Mutating a nanobody against a Bacillota PEP-utilizing enzyme

A single glutamate stands out among the mostly nonpolar side chains of a helical patch on a PEP-utilizing enzyme from Bacillota, the target of this nanobody. All structures and outcomes here are computed predictions, and real binding may differ.

Target sequence: MPLTGQGRRNGRILTRPEDGDQLQPGEILVTSTTNIGWTPLFPKAAAIVTDVGAPLSHAAIVARELGIPVVVGCGDATAKLVTGDRIVVDGGQGTVRILEKIRESEDQTES

Starting nanobody: DVQLVESGGGLVQPGGSLRLSCAASESISSYKLLAWYRQGPGEQRELVAVILSKGLQDYADSVKGRFTISRDNAKNMVYLLMSNLRPEDTAVYYCNRVRGGPWGQGTQVTVSS

Modelled complex:
Amino acid sequence: MPLTGQGRRNGRILTRPEDGDQLQPGEILVTSTTNIGWTPLFPKAAAIVTDVGAPLSHAAIVARELGIPVVVGCGDATAKLVTGDRIVVDGGQGTVRILEKIRESEDQTES
Amino acid sequence: DVQLVESGGGLVQPGGSLRLSCAASESISSYKLLAWYRQGPGEQRELVAVILSKGLQDYADSVKGRFTISRDNAKNMVYLLMSNLRPEDTAVYYCNRVRGGPWGQGTQVTVSS
Repeated sequence: MPLTGQGRRNGRILTRPEDGDQLQPGEILVTSTTNIGWTPLFPKAAAIVTDVGAPLSHAAIVARELGIPVVVGCGDATAKLVTGDRIVVDGGQGTVRILEKIRESEDQTES
Repeated sequence: DVQLVESGGGLVQPGGSLRLSCAASESISSYKLLAWYRQGPGEQRELVAVILSKGLQDYADSVKGRFTISRDNAKNMVYLLMSNLRPEDTAVYYCNRVRGGPWGQGTQVTVSS
């Protein structure tokens, strides 16, 4: 499971559970809210982040059952993050931090 | 690879009940997720119910209150108790551990008067 112990993972922003085959093992699942259709994806994820939710939301309940970190109710995680951003999730403090924004074909001469 | 074999389907009248069984070829006690799916005629396979390793159950809205998923780790079995069946529950039902892997042949449930 968390064999490396590192908290640095790529975020995977999904809007529909039908796109769940895009989630790679060990990525952090980022979405607006979840229901039963999302539950099959949770075991693959290193952590779960949702825009909407409370301590008894579907995402929080399932993630705790599975023993994976979860932060619910972030408000704007799906708006601020893009797939490939490197982020750290602290389920205990309820925080999500962006370590590195992904860049498309970065030109070294520009900043 | 675990083999999962579904059984217990049949023809039933609306309002009736059936209990589907899923036999696993190995111990299921360590599986984090076990699920039932169904696929109706011309439809995509849909998730119906899940059961987690610590016993948490979750259901699709269309079956909530009518279907019950359970597991018996000693017998390596997963069950789906279906009650108050409706014609729209007609489908082939599949059991799966949800991490990929092959689908079984499923078991046909037909609800017709």

Mutations are always in the binder, and the residues it contacts are the target's. Each variant is built on the best design so far, the incumbent, and compared with it.

Q: The binder's Leu33, in CDR1, rests on target Thr39 and Pro43, and its Val98, in CDR3, on Pro40. What do L33M and V98I do?

A: They are predicted to improve binding and are kept. Both positions retain their partners, Met33 also reaches Leu66, and binder Asp58 gains a hydrogen bond to Thr39. Longer nonpolar side chains may fill the interface better, though neither mutation is tested alone.

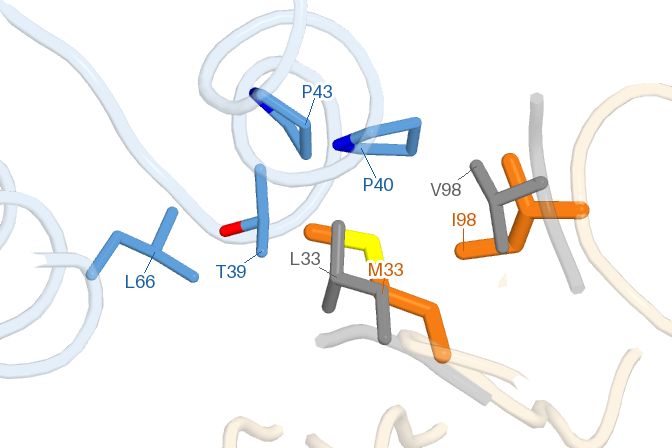
L33M and V98I (old side chains gray, new orange) with target Thr39, Pro40, Pro43 and Leu66 (blue). Throughout, dashed lines are the polar contacts of just the one model drawn; the text counts only contacts that most of the models share.

Q: In CDR2, Val50 touches Ile36, Leu52 touches Glu65 and Leu66, and Leu56 covers Ile61, Val62 and Glu65. CDR3's Ile98 meets Pro40. How does V50Y, L52Y, L56H plus I98Y fare?

A: It underperforms badly in silico, and no reliable binding orientation emerges. Four new rings may be too bulky and polar for this surface.

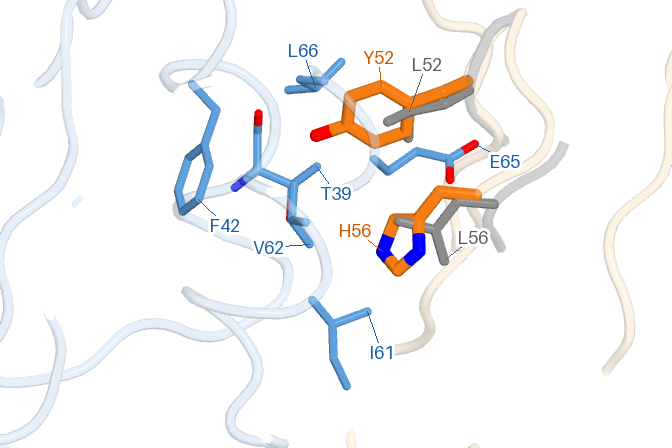
L52Y and L56H, overlaid on the incumbent's pose, near target Ile61, Val62, Glu65 and Leu66.

Q: Binder Asp58, in CDR2, touches Ile36 and hydrogen-bonds to target Thr39 and His58. What if D58H accompanies L52Y, which replaces the leucine against Glu65 and Leu66?

A: Predicted binding is much weaker. The nanobody's placement is uncertain, so contacts cannot show which mutation is responsible.

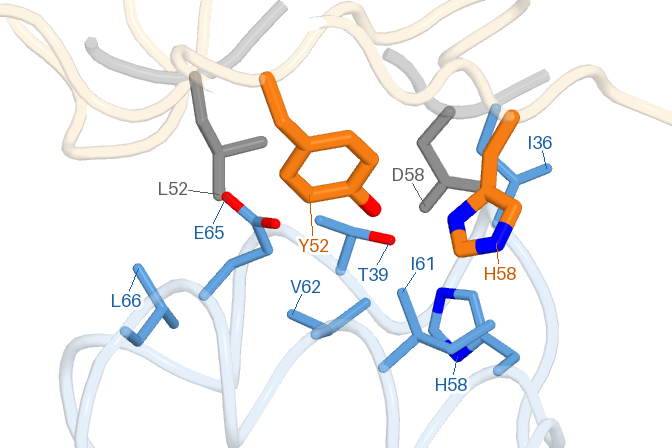
D58H and L52Y with target Ile36, Thr39, His58, Glu65 and Leu66.

Q: What does D58S alone do in place of that aspartate, with its links to target Ile36, Thr39 and His58?

A: It is predicted to impair binding severely, again without a dependable pose. Serine may be too small either to keep the hydrogen bonds or to replace them with packing.

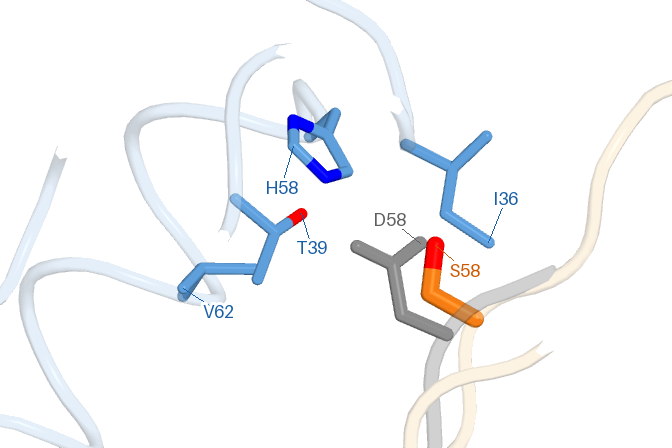
D58S with target Ile36, Thr39, His58 and Val62.

Q: CDR2's Lys54 lies against Glu65. What follows from K54R together with D58R, which reverses the charge facing target Thr39 and His58?

A: Predicted affinity is lower. Arg54 still touches Glu65, while Arg58 keeps Ile36 and the bond to target His58 but loses the bond to Thr39. Val50 picks up Thr39, but Leu56 loses a backbone hydrogen bond with Glu65 and Ile98 leaves Pro40. Accommodating the arginines may shift the whole interface.

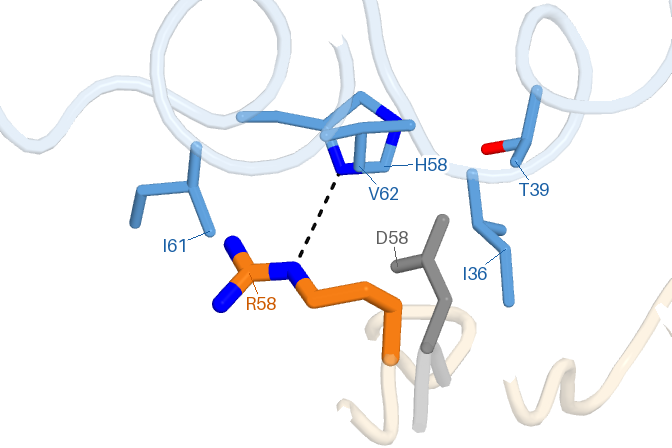
D58R with target Ile36, Thr39, His58, Ile61 and Val62.

Q: Binder Val50 and Asp58 both lean on Ile36. How do V50L and D58N compare?

A: They underperform in silico. Asn58 keeps the aspartate's hydrogen bonds and Leu50 adds Thr39, but Leu56 loses its backbone bond with Glu65. Extra bulk or lost charge could be responsible; an added contact need not be a gain.

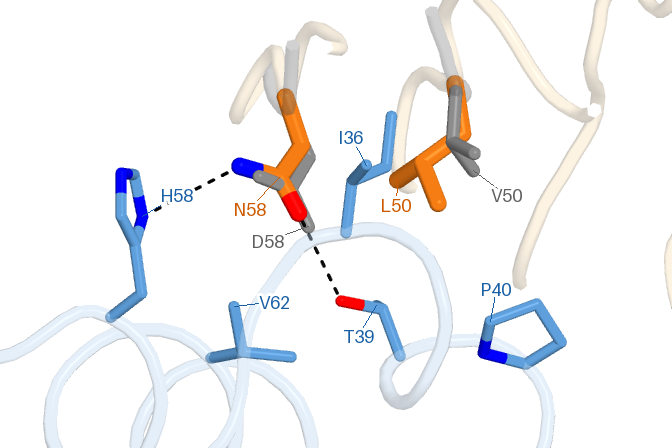
D58N and V50L with target Ile36, Thr39 and His58.

Q: Binder Leu52 meets Glu65 and Leu66, while CDR2's Tyr59 only grazes Ile36. What comes of L52F and Y59L?

A: Predicted binding is stronger, and this variant becomes the incumbent. Phe52 adds Val62 and Thr39, the latter given up by Met33, while Leu59 stays peripheral. The ring plausibly covers more nonpolar surface, although Y59L may contribute.

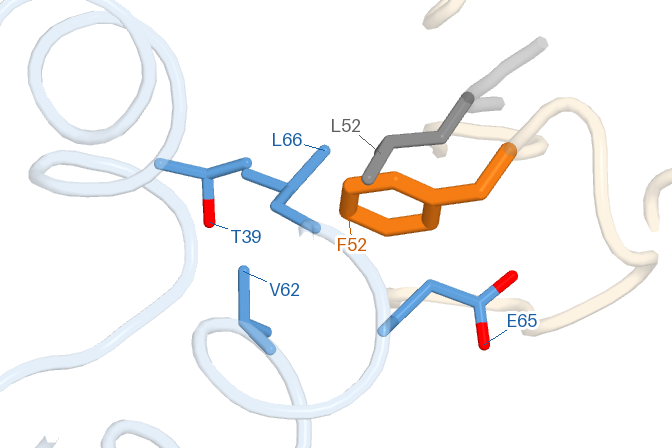
L52F with target Thr39, Val62, Glu65 and Leu66.

Q: Arg99 in CDR3 has no lasting contact with the target. What does R99N do?

A: It is predicted to be advantageous and is carried forward. Asn99 hydrogen-bonds to the backbone of Pro40, whose carbonyl can accept a bond from an amide. That apparently outweighs Phe52 leaving Thr39 and Lys54 losing a backbone bond with Glu65.

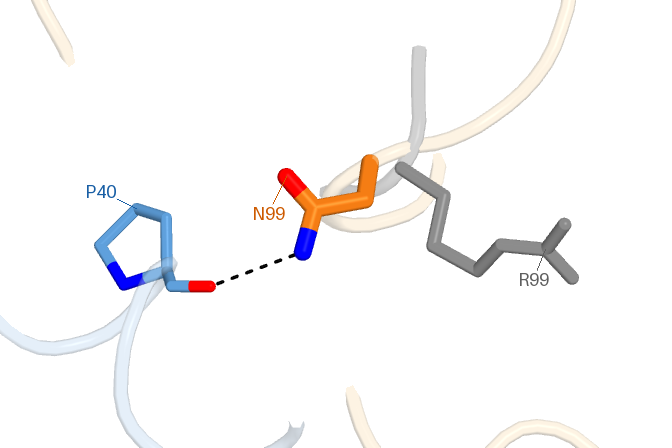
R99N with target Pro40.

Q: Binder Lys54 still rests against Glu65. What is the effect of K54S?

A: It is predicted to be tolerated, with little change, and the incumbent stays. Ser54 hydrogen-bonds to Glu65, seemingly an even trade for the lysine's packing.

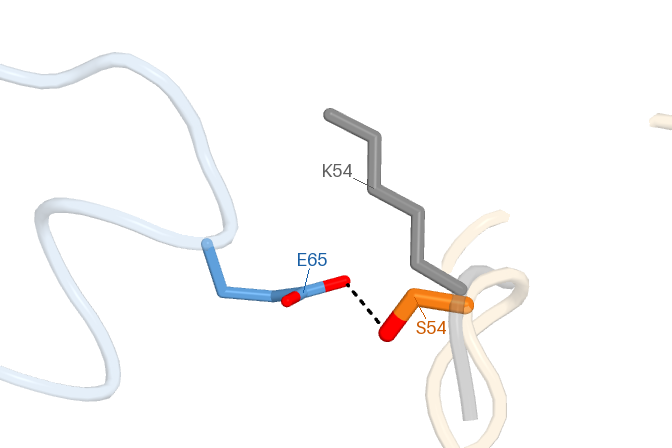
K54S with target Glu65.

Q: In CDR2, Lys54 touches Glu65, Leu56 touches Ile61 and Glu65, Gln57 has no regular partner, and Asp58 engages target Ile36, Thr39 and His58. What about K54S, L56T, Q57T and D58I together?

A: The variant outperforms the incumbent in silico and replaces it. Ser54 and Thr56 hydrogen-bond to Glu65, Thr57 stays free, and Ile58 trades hydrogen bonds for packing against target Ile36, His58 and Ile61. CDR1's Lys32 now bonds to the Glu65 backbone and Asn99 settles against Pro40, while Phe52 leaves Leu66. Hydroxyls beside the carboxylate and hydrocarbon beside the isoleucines look well matched, but the credit belongs to the set.

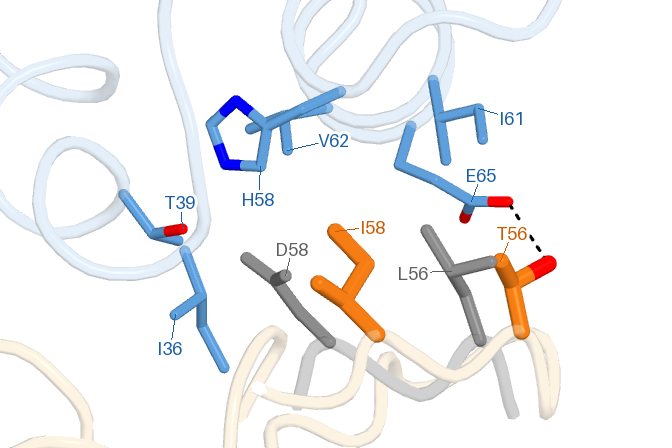
D58I and L56T with target Ile36, His58, Ile61 and Glu65.

Q: Binder Phe52 now lies on Val62 and Glu65, and Leu59 skims Ile36. How do F52W and L59M fare?

A: They are predicted to impair binding. Trp52 adds Thr39 and Met59 remains marginal, but Met33 loses Pro43 and Leu66. The larger ring may displace the methionine.

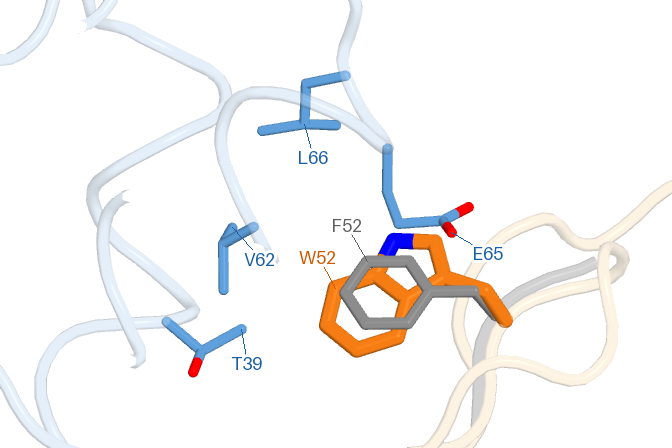
F52W with target Thr39, Val62, Glu65 and Leu66.

Q: Binder Ile58 sits against target Ile36, His58 and Ile61, with Leu59 at the fringe of Ile36. What if I58D and L59Y restore the starting residues?

A: Predicted affinity is lower. Asp58 keeps Ile36 and bonds to target His58 but misses Ile61, and Lys32 loses its bond to Glu65. Since position 59 hardly contacts the target either way, losing the isoleucine's packing is the likelier cause.

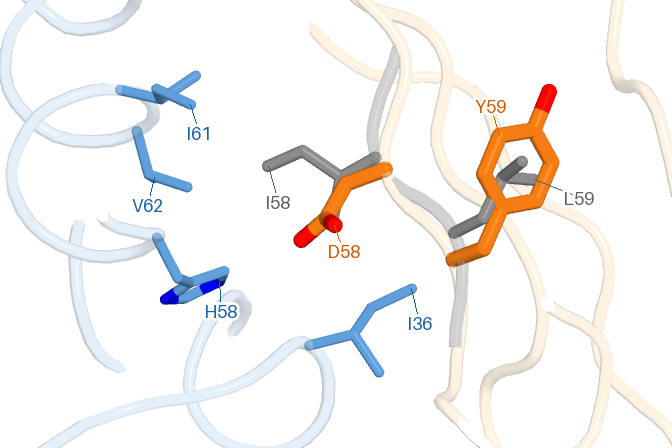
I58D and L59Y with target Ile36, His58, Ile61 and Val62.

Q: Binder Phe52 covers Val62 and Glu65, and Ser54 bonds to Glu65. What do F52Y and S54R do?

A: They are predicted to be very damaging. Tyr52 keeps the same partners, but Arg54 only brushes Arg64 and Glu65. Ile98 gains Thr39, while Lys32 loses its Glu65 bond and Ile58 leaves Ile61. The tyrosine hydroxyl may fit poorly, and an arginine near a glutamate evidently need not form a salt bridge.

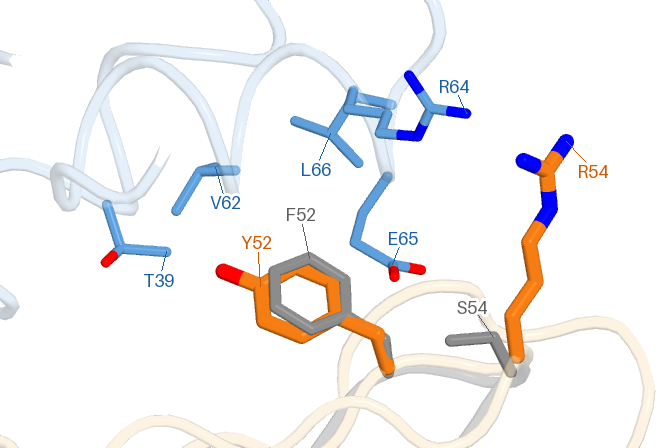
F52Y and S54R with target Val62, Arg64 and Glu65.

Q: What happens when F52S alone puts a small hydroxyl side chain where the ring meets Val62 and Glu65?

A: Predicted binding is far weaker. Ser52 hydrogen-bonds to Glu65 but gives up Val62. Met33 exchanges Pro43 for Val62, Ile98 gains Thr39, and Lys32 loses its Glu65 bond. A new hydrogen bond apparently cannot replace the ring's nonpolar bulk.

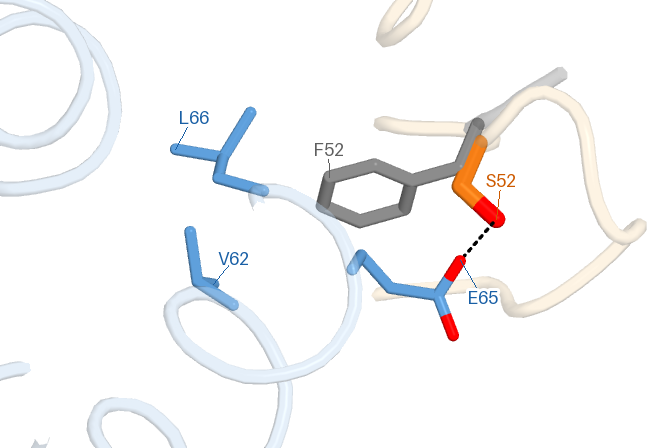
F52S with target Val62, Glu65 and Leu66.

Q: With binder Phe52 on Val62 and Glu65, and Ile98 on Pro40, how does F52E plus I98L compare?

A: It greatly underperforms in silico and cannot be placed with confidence. Repulsion from target Glu65 is plausible, though I98L cannot be cleared.

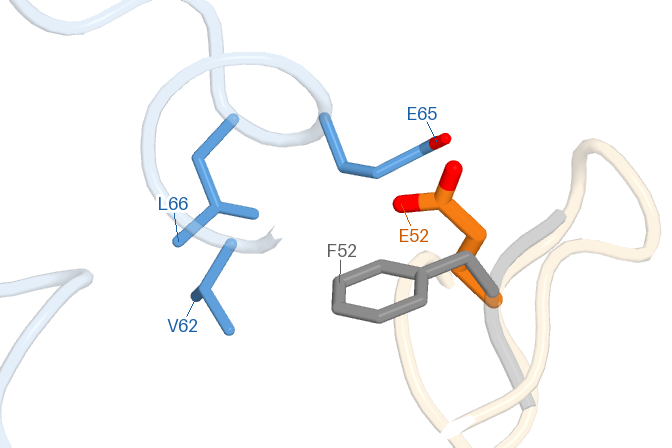
F52E, overlaid on the incumbent's pose, near target Val62, Glu65 and Leu66.

Q: Binder Met33 spans Pro43 and Leu66, while Phe52 meets Val62 and Glu65. What results from M33L with F52Y?

A: Predicted affinity is much lower. Leu33 holds only Leu66, and although Tyr52 keeps its partners and Ile98 gains Thr39, Lys32 loses its Glu65 bond. The repeated losses with Tyr52 cast suspicion on its hydroxyl, but it always comes with other mutations.

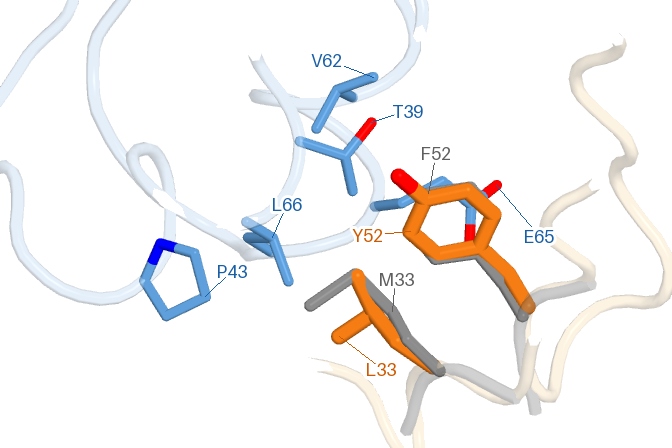
F52Y and M33L with target Pro43, Val62, Glu65 and Leu66.

Q: F52R swaps the ring on Val62 and Glu65 for a positive charge. What is the effect?

A: It is predicted to be highly damaging, and the complex has no trustworthy geometry. Despite the nearby glutamate, this position probably needs to offer Val62 a nonpolar face.

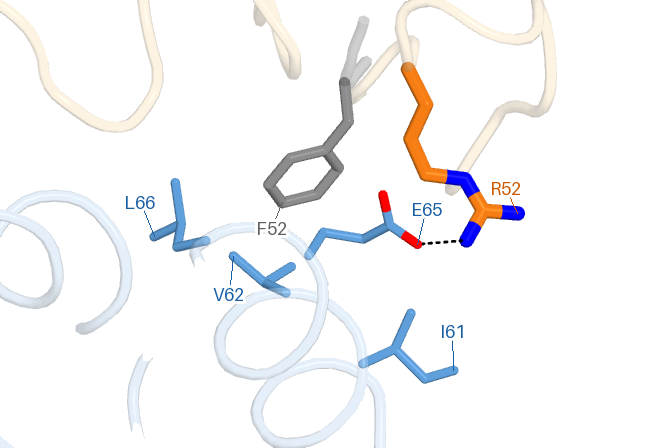
F52R with target Ile61, Val62, Glu65 and Leu66.

Q: Binder Lys32 bonds to the Glu65 backbone and lies along Leu66. What if K32G is paired with F52I, replacing the ring on Val62 and Glu65?

A: The pair is predicted to impair binding sharply. Gly32 makes no lasting contact, Ile52 touches only Glu65, and Ile58 leaves Ile61, though Met33 gains Thr39. Both smaller residues probably leave target surface uncovered.

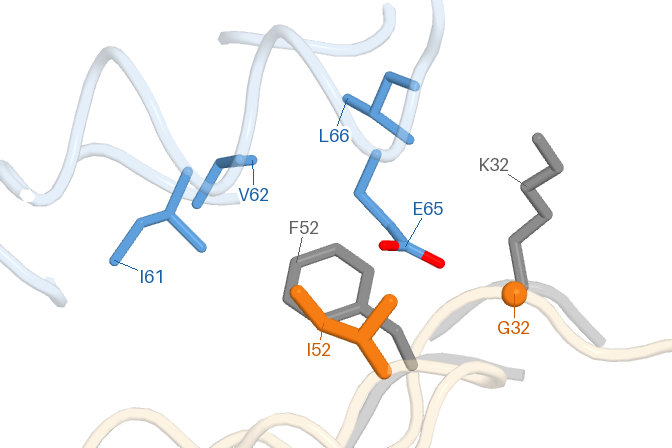
F52I and K32G with target Ile61, Val62, Glu65 and Leu66.

Q: Binder Asn99 touches Pro40 and bonds to its backbone, while Phe52 rests on Val62 and Glu65. How do F52M and N99T fare?

A: Predicted binding is much weaker. Met52 keeps both partners, but Thr99 leaves Pro40 for Pro43. Lys32 loses its Glu65 bond, Thr56 its packing on Glu65, and Ile58 its contact with Ile61. Losing the amide anchor, the rigid ring or both may loosen the interface.

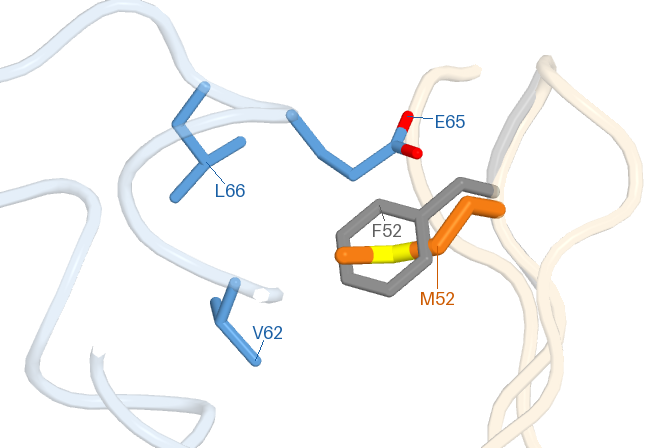
F52M with target Val62, Glu65 and Leu66.

The best design overall is the incumbent carrying L33M, L52F, K54S, L56T, Q57T, D58I, Y59L, V98I and R99N. It far outperforms the starting nanobody in silico, and its interface is predicted with confidence.

Final sequence: DVQLVESGGGLVQPGGSLRLSCAASESISSYKMLAWYRQGPGEQRELVAVIFSSGTTILADSVKGRFTISRDNAKNMVYLLMSNLRPEDTAVYYCNRINGGPWGQGTQVTVSS

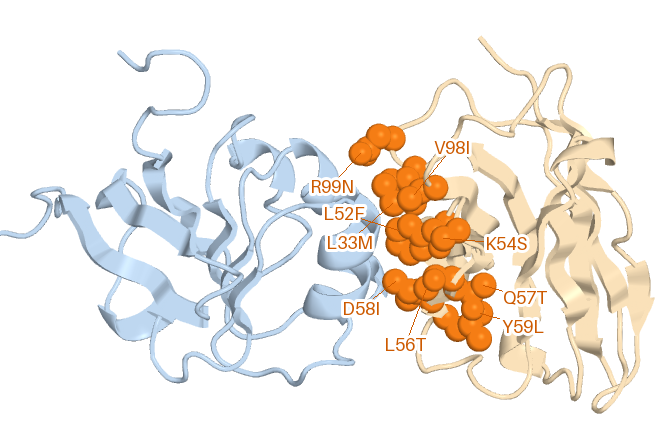
The final complex, with the target pale blue, the binder pale orange and side chains that differ from the start as orange spheres.

The predictions favor a binder that covers this target's nonpolar surface and adds well-placed hydrogen bonds. Binder position 52 does best with phenylalanine against Val62 and Glu65. Met33 spans Pro43 and Leu66, Ile58 packs against target Ile36, His58 and Ile61, and Ile98 covers Pro40, supported by framework Leu47 on Ile36 and Pro40 and by Val50 on Ile36. Among the polar contacts, Asn99 to the Pro40 backbone has the clearest support. Ser54 and Thr56 offer small hydroxyls to Glu65, and Lys32 reaches its backbone.

The predictions disfavor serine or arginine at binder position 52 and serine at 58. Less directly, combined mutations argue against tyrosine, tryptophan, glutamate or aliphatic replacements for Phe52, against arginine at 54 or 58, and against crowding the interface with several new rings at once.